The starting design is a 71-residue helical minibinder against a winged helix-turn-helix transcriptional regulator from Gammaproteobacteria. All complexes are modeled, and all outcomes are predicted rather than measured.

Target sequence: MLSVIAQTLAQNAPVNASVNAPVNVTGLKTPEALLRLLHDNNQLTRQQLADILGKDVRTIARALAKLQQAGKLTRIGSDKTGHWEVHL

Starting design: SKMELIRIIKNAVKKFGNIPKEAVEIAEELIKMAKIIDPENLKYVLQDILDKAKSGEEYLRELKSLLRELQ

In silico complex, binder last:
């Protein structure tokens, strides 16, 4: 019996820094990719997001600020122990 | 917090001496956005601009760029 894990590895999935979720953001523009990643794992850091998307961390920080200003993303809780909330 | 964001602006005054009044006004507009933008994320962006700017004029230019991007 072949496992789902073995099939996933055989498909040449890109190497991501994300911990657990096989979230596919290929082809998405940065704002949409950020929303999907943070919806899946709401504790990802700016640096983790930058590593996953292959972008400068400054680009990620500016994109997050823009999403927050647009009301699509909210920070919940404290600066260090909080998480994100994605608004569709 | 908002206090930390104001502290970054004061540090810009120390770094460059005399900062154009327009830069202060833009920084104040950006701080008002801390009601919506996570203060820690905004702090990160503002600190990065301060660290990389080599003059008050460059600092002003980068603040203008950020404000335009967020509007």
């Amino acid at each position: 019996m072949l496992s789902v894990i073995a099939q996933t590895l055989a498909q040449n999935a890109p190497v991501n820094a994300s911990v657990n979720a096989p979230v596919n953001v290929t082809g998405l523009k940065t704002p949409e990719a950020l929303l999907r990643l943070l919806h899946d794992n709401n504790q990802l850091t700016r640096q983790q997001l930058a590593d996953i998307l292959g972008k400068d961390v400054r680009t990620i920080a500016r994109a997050l600020a823009k999403l927050q200003q647009a009301g699509k993303l909210t920070r919940i809780g404290s600066d260090k122990t909080g998480h994100w909330e994605v608004h569709l | 917090s908002k206090m930390e964001l104001i502290r970054i602006i004061k540090n810009a005054v120390k770094k460059f001496g005399n900062i154009p009044k327009e830069a202060v006004e833009i920084a104040e507009e950006l701080i008002k956005m801390a009601k919506i933008i996570d203060p820690e994320n905004l702090k990160y962006v503002l600190q990065d601009i301060l660290d990389k700017a080599k003059s008050g004029e460059e600092y002003l230019r980068e603040l203008k760029s950020l404000l335009r991007e967020l509007q």

The binder's third helix lies against target R46, V57, R58, A61 and R62. The preceding loop meets target A65, Q68 and R75, while the fourth helix reaches target R62, A65 and K66. Every swap is made in the binder, on the best design so far, called the current lead.

## Mutant 1: N41P and E62L

Binder N41, in helix 3, hydrogen-bonds to the backbone of target A61, and E62, in helix 4, grazes target R62. Calculations indicate that N41P with E62L strongly disfavors complex formation. No reliable binding pose emerges. Proline cannot donate that hydrogen bond and may distort the helix, although neither swap is tested alone.

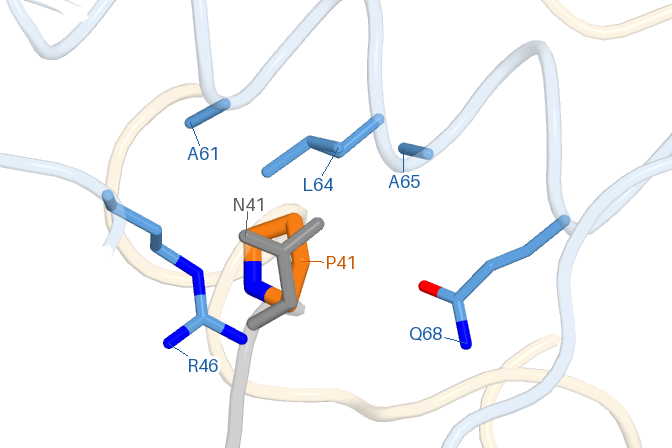
N41P near target R46, A61 and Q68, with the old side chain gray, the new one orange and target residues blue. The close-ups each come from a single predicted structure, whose polar contacts are dashed; the text goes by what most predictions agree on, which may be fewer bonds.

## Mutant 2: I49K and S65F

Binder I49, in helix 3, brushes target R62, while S65, in helix 4, has no persistent contact. Once I49K and S65F are made, the predicted interaction is severely undermined. The binder's placement becomes uncertain. Repulsion between lysine and target R62 is plausible, but the bulky phenylalanine could also contribute.

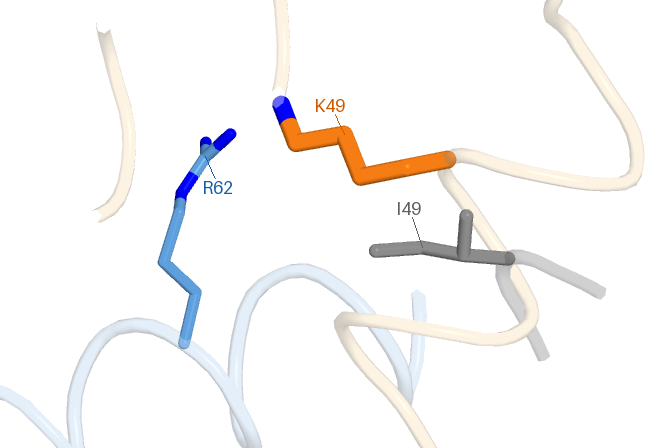
I49K beside target R62.

## Mutant 3: Y44K

Binder Y44, in helix 3, rests against target R46, V57 and A61. In the Y44K variant, computed recognition is far poorer than in the current lead. No convincing complex forms in the model, probably because lysine gives up the broad aromatic surface and brings positive charge toward target R46.

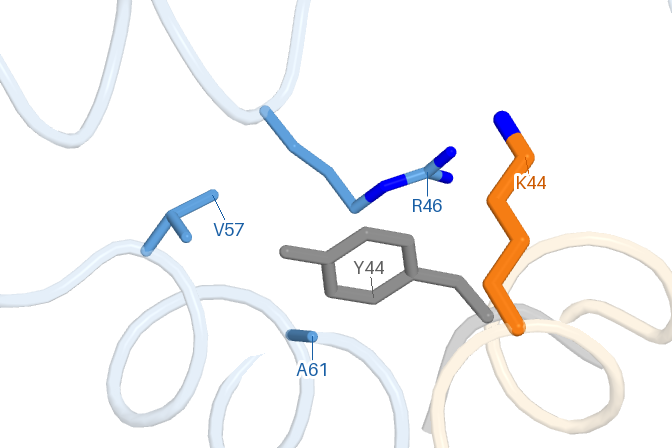
Y44K laid onto the earlier design's pose, with target R46, V57 and A61.

## Mutant 4: V45I and Q47E

In helix 3, binder V45 contacts target A61 and R62, whereas Q47 has no lasting target partner. The expected result of V45I with Q47E is a large gain in affinity, and this mutant becomes the current lead. I45 keeps the same neighbors and E47 stays unengaged. Elsewhere, binder I36 gains contact with target Q68, and binder E40 forms a salt bridge with target R46. The larger isoleucine may fill the interface better, and glutamate may complement the basic surface from a distance, but their contributions cannot be separated.

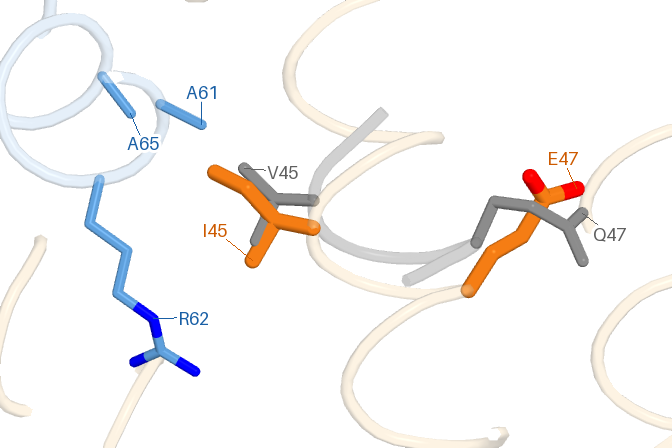
V45I and Q47E with target A61, R62 and A65.

## Mutant 5: E40R

Binder E40, early in helix 3, pairs with target R46 and touches target D79. Per the model, binding after E40R moves sharply downward. Arginine hydrogen-bonds to the D79 backbone, but the salt bridge disappears, as does contact between binder K52 and target R58. Positive charge near target R46 probably costs more than the new bond returns.

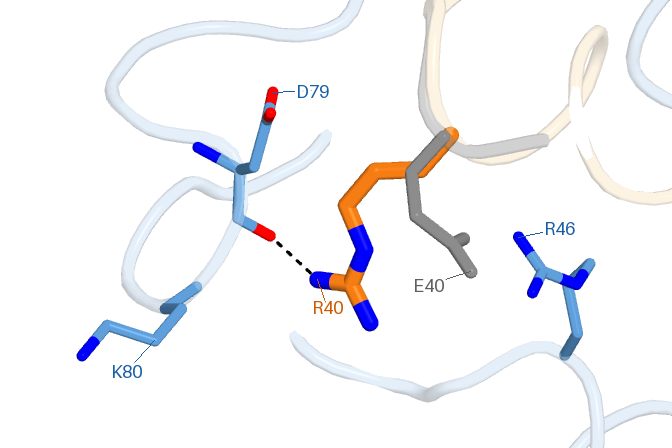
E40R with target R46, D79 and K80.

## Mutant 6: M33I and I49L

Binder M33, in helix 2, and I49 make only glancing contact with target Q69 and R62, respectively. The form carrying M33I and I49L is predicted to grip far less tightly. It has no dependable pose, and such marginal contacts do not explain the loss.

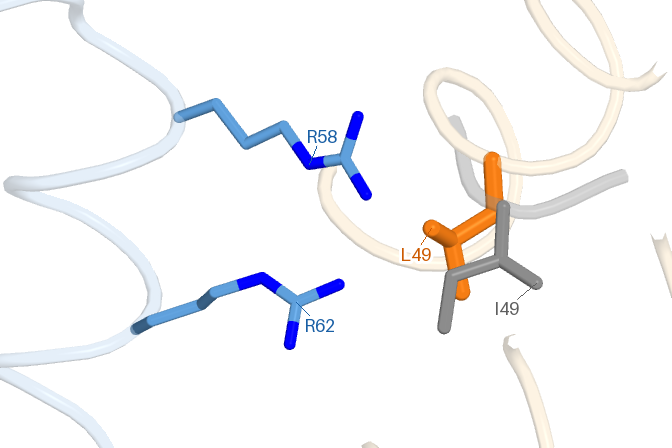
I49L with target R58 and R62.

## Mutant 7: L66D

Binder L66, in helix 4, just reaches target R62. Calculations indicate that L66D strongly disfavors complex formation. The binder finds no clear placement despite the potentially complementary charge. Aspartate, a poor helix former, may disrupt hydrophobic packing within the binder.

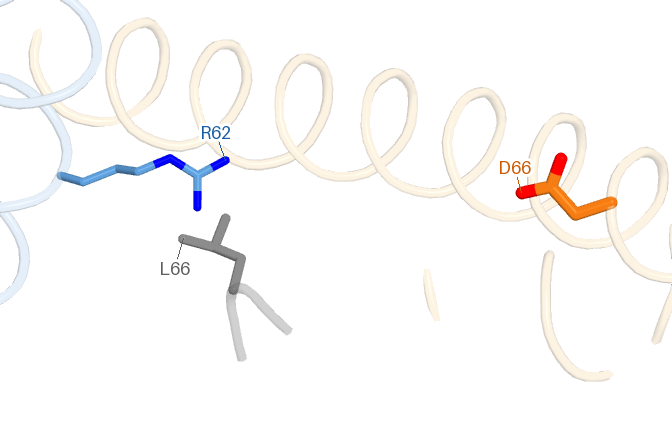
L66D laid onto the earlier design's pose, beside target R62.

## Mutant 8: E69G

Binder E69, late in helix 4, forms a salt bridge with target R62 and leans on target K66. Once E69G is made, the modeled interaction is weakened. Glycine only skims K66, and binder I36 and E40 lose their respective packing with target Q68 and salt bridge with target R46. Lost charge pairing and a looser helix are likely causes.

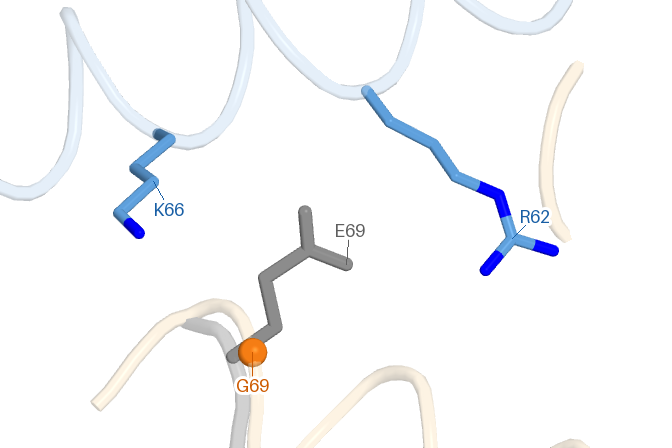
E69G with target R62 and K66.

## Mutant 9: N41D

In the current lead, binder N41 sits against target A61 and hydrogen-bonds to its backbone and to target R46. In the N41D variant, predicted recognition improves, and the swap is carried forward. D41 forms a salt bridge with target R46, hydrogen-bonds to target Q68 and nestles against target A61 and L64. Binder D38 also pairs with R46, taking over from E40, while binder I36 loses its contacts with Q68. Aspartate seems to fit because it adds negative charge with little change in size.

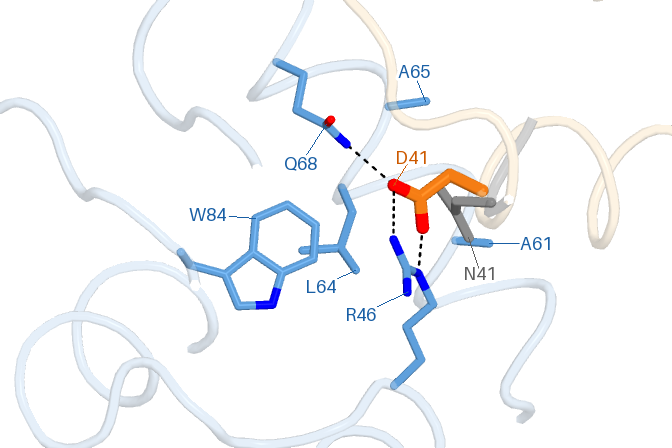
N41D among target R46, A61, L64 and Q68.

## Mutant 10: G56A

Binder G56, in helix 4, makes no sustained target contact. The forecast for G56A is a large loss in affinity. No trustworthy pose results. The contacts offer no explanation, though the fold may need a backbone conformation that favors glycine.

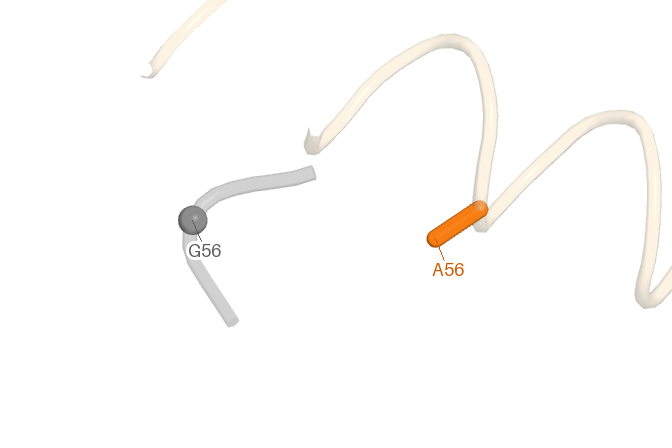
G56A laid onto the earlier design's pose, with no target residue close enough to draw.

## Mutant 11: D48L and I49E

In helix 3, binder D48 forms a salt bridge with target R58, and I49 lightly touches target R62. Per the model, binding after D48L and I49E falls far below that of the current lead. L48 still lies against R58, and E49 gains a salt bridge with R62. That new pair apparently cannot offset losing the original one, the hydrophobic isoleucine, or both.

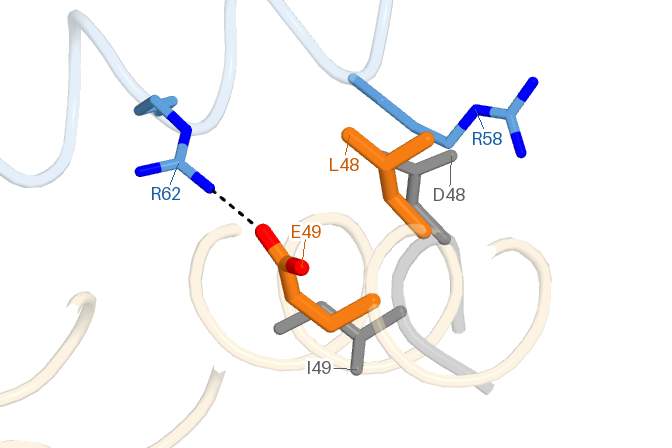
D48L and I49E with target R58 and R62.

## Mutant 12: D41W

Binder D41 engages target R46, A61, L64 and Q68. The D41W form is expected to grip much less tightly. It yields no well-defined complex. Tryptophan removes the charge and is probably too large for this enclosed site.

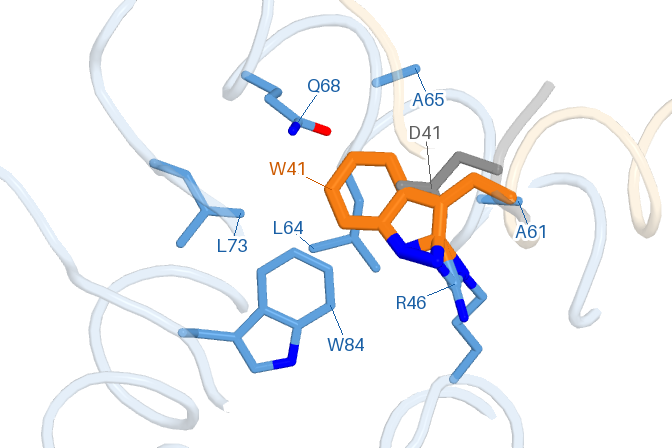
D41W among target R46, A61, L64, Q68 and W84.

## Mutant 13: V24I

Binder V24, in helix 2, has no stable target contact. Calculations indicate that V24I is roughly neutral toward complex formation, and the current lead is kept. I24 likewise stays clear of the target, consistent with a conservative swap outside the interface.

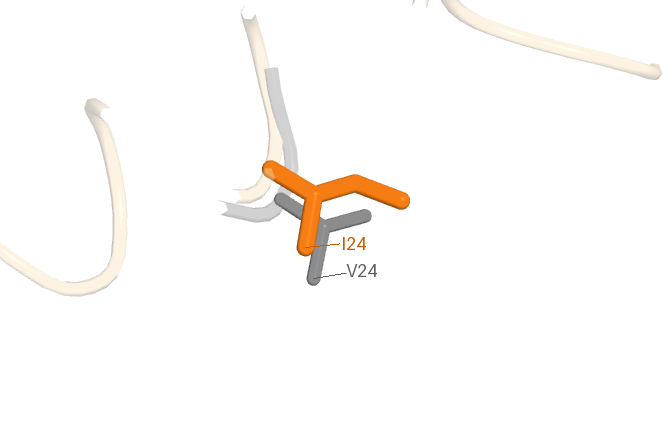
V24I, with no target residue near enough to show.

## Mutant 14: D38T

Binder D38, in the loop, pairs with target R46, touches target R75 and makes a backbone hydrogen bond to target Q68. Once D38T is made, the computed interaction is undermined. Threonine keeps the latter two contacts and adds others with target D79 and W84, but only hydrogen-bonds to R46. Charge pairing appears to matter more here than added contact.

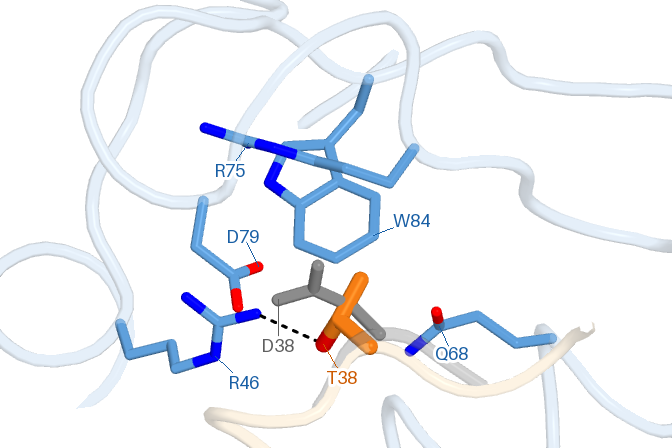
D38T with target R46, Q68, R75, D79 and W84.

## Mutant 15: I45L and L70Q

Binder I45 covers target A61 and R62, and L70, in helix 4, covers target A65 and K66. With I45L and L70Q, predicted recognition is far poorer than in the current lead. L45 loses A61, while Q70 exchanges its packing for a backbone hydrogen bond to target Q69. Reduced hydrophobic coverage of either alanine could be responsible.

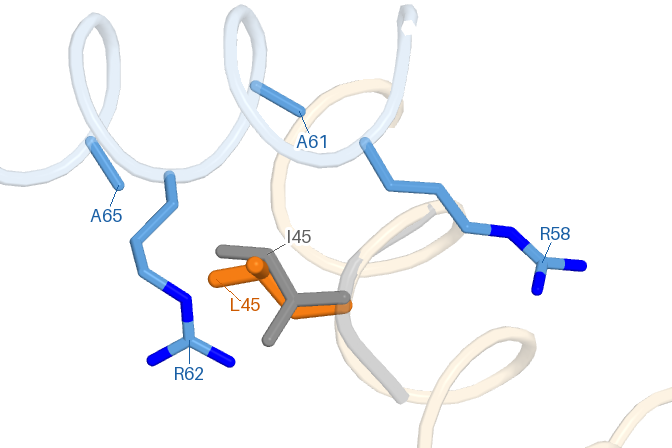
I45L with target R58, A61, R62 and A65.

## Mutant 16: D38H and I49R

Binder D38 contacts target R46, Q68 and R75, while I49 grazes target R62. The form with D38H and I49R is modeled to grip far less tightly. Histidine hydrogen-bonds to target R46 and D79 but lacks the salt bridge, and R49 puts positive charge beside R62. Both swaps plausibly worsen the electrostatic match.

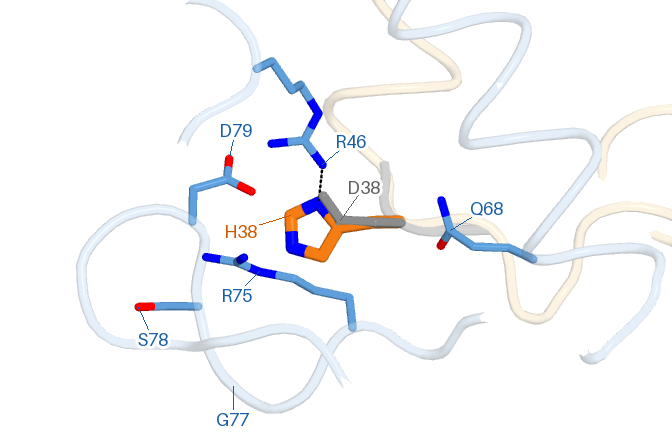
D38H with target R46, Q68, R75 and D79.

## Mutant 17: I37L

Binder I37, in the loop, rests on target A65. The prediction for I37L is a large loss in affinity. Leucine retains that contact and also reaches target Q68 and Q69, so the contacts leave the decline unexplained.

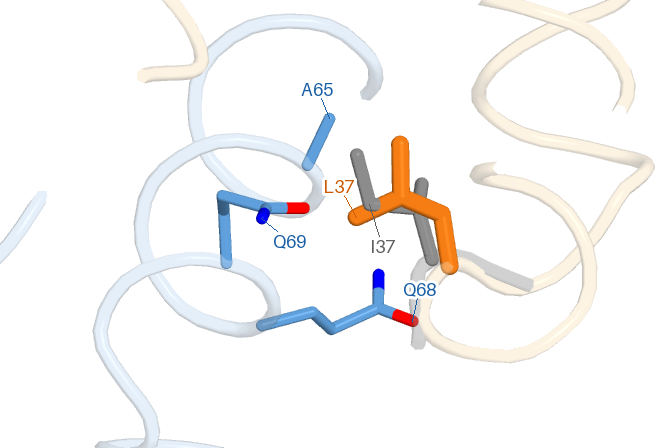
I37L with target A65, Q68 and Q69.

## The resulting design

The best design overall is mutant 9, which carries N41D, V45I and Q47E. It is predicted to bind far better than the start, with a confidently modeled interface.

Final sequence: SKMELIRIIKNAVKKFGNIPKEAVEIAEELIKMAKIIDPEDLKYILEDILDKAKSGEEYLRELKSLLRELQ

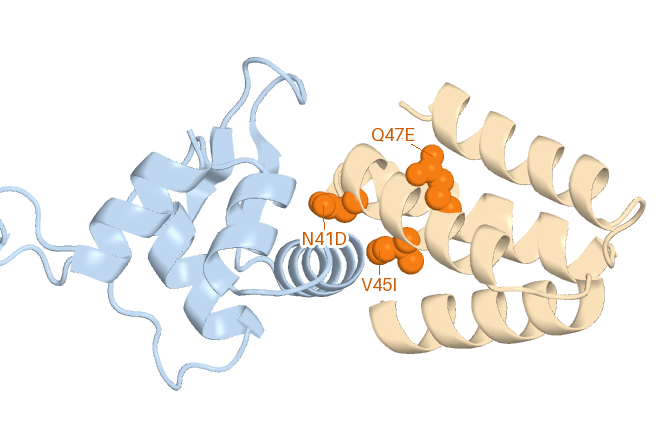
The whole final complex, with the target pale blue, the binder pale orange and side chains that differ from the start as orange spheres.

The predictions favor acidic side chains around a hydrophobic center. Binder D38 and D41 pair with target R46, D48 and D51 with target R58, and E69 with target R62 and K66, although D51 is never varied. The center takes an aromatic binder Y44 against target V57 and A61, aliphatic I45 over target A61, and aliphatic I37 and L70 over target A65.

The predictions disfavor positive charge near the target's arginines, bulk at binder position 41 and removal of the paired acids, even when new contacts appear. They also favor keeping binder I37 over its isomer leucine, and preserving G56 and L66, which may support the fold. Every mutant altering binder I49 fares much worse, but each includes a second swap, so that position's role remains uncertain.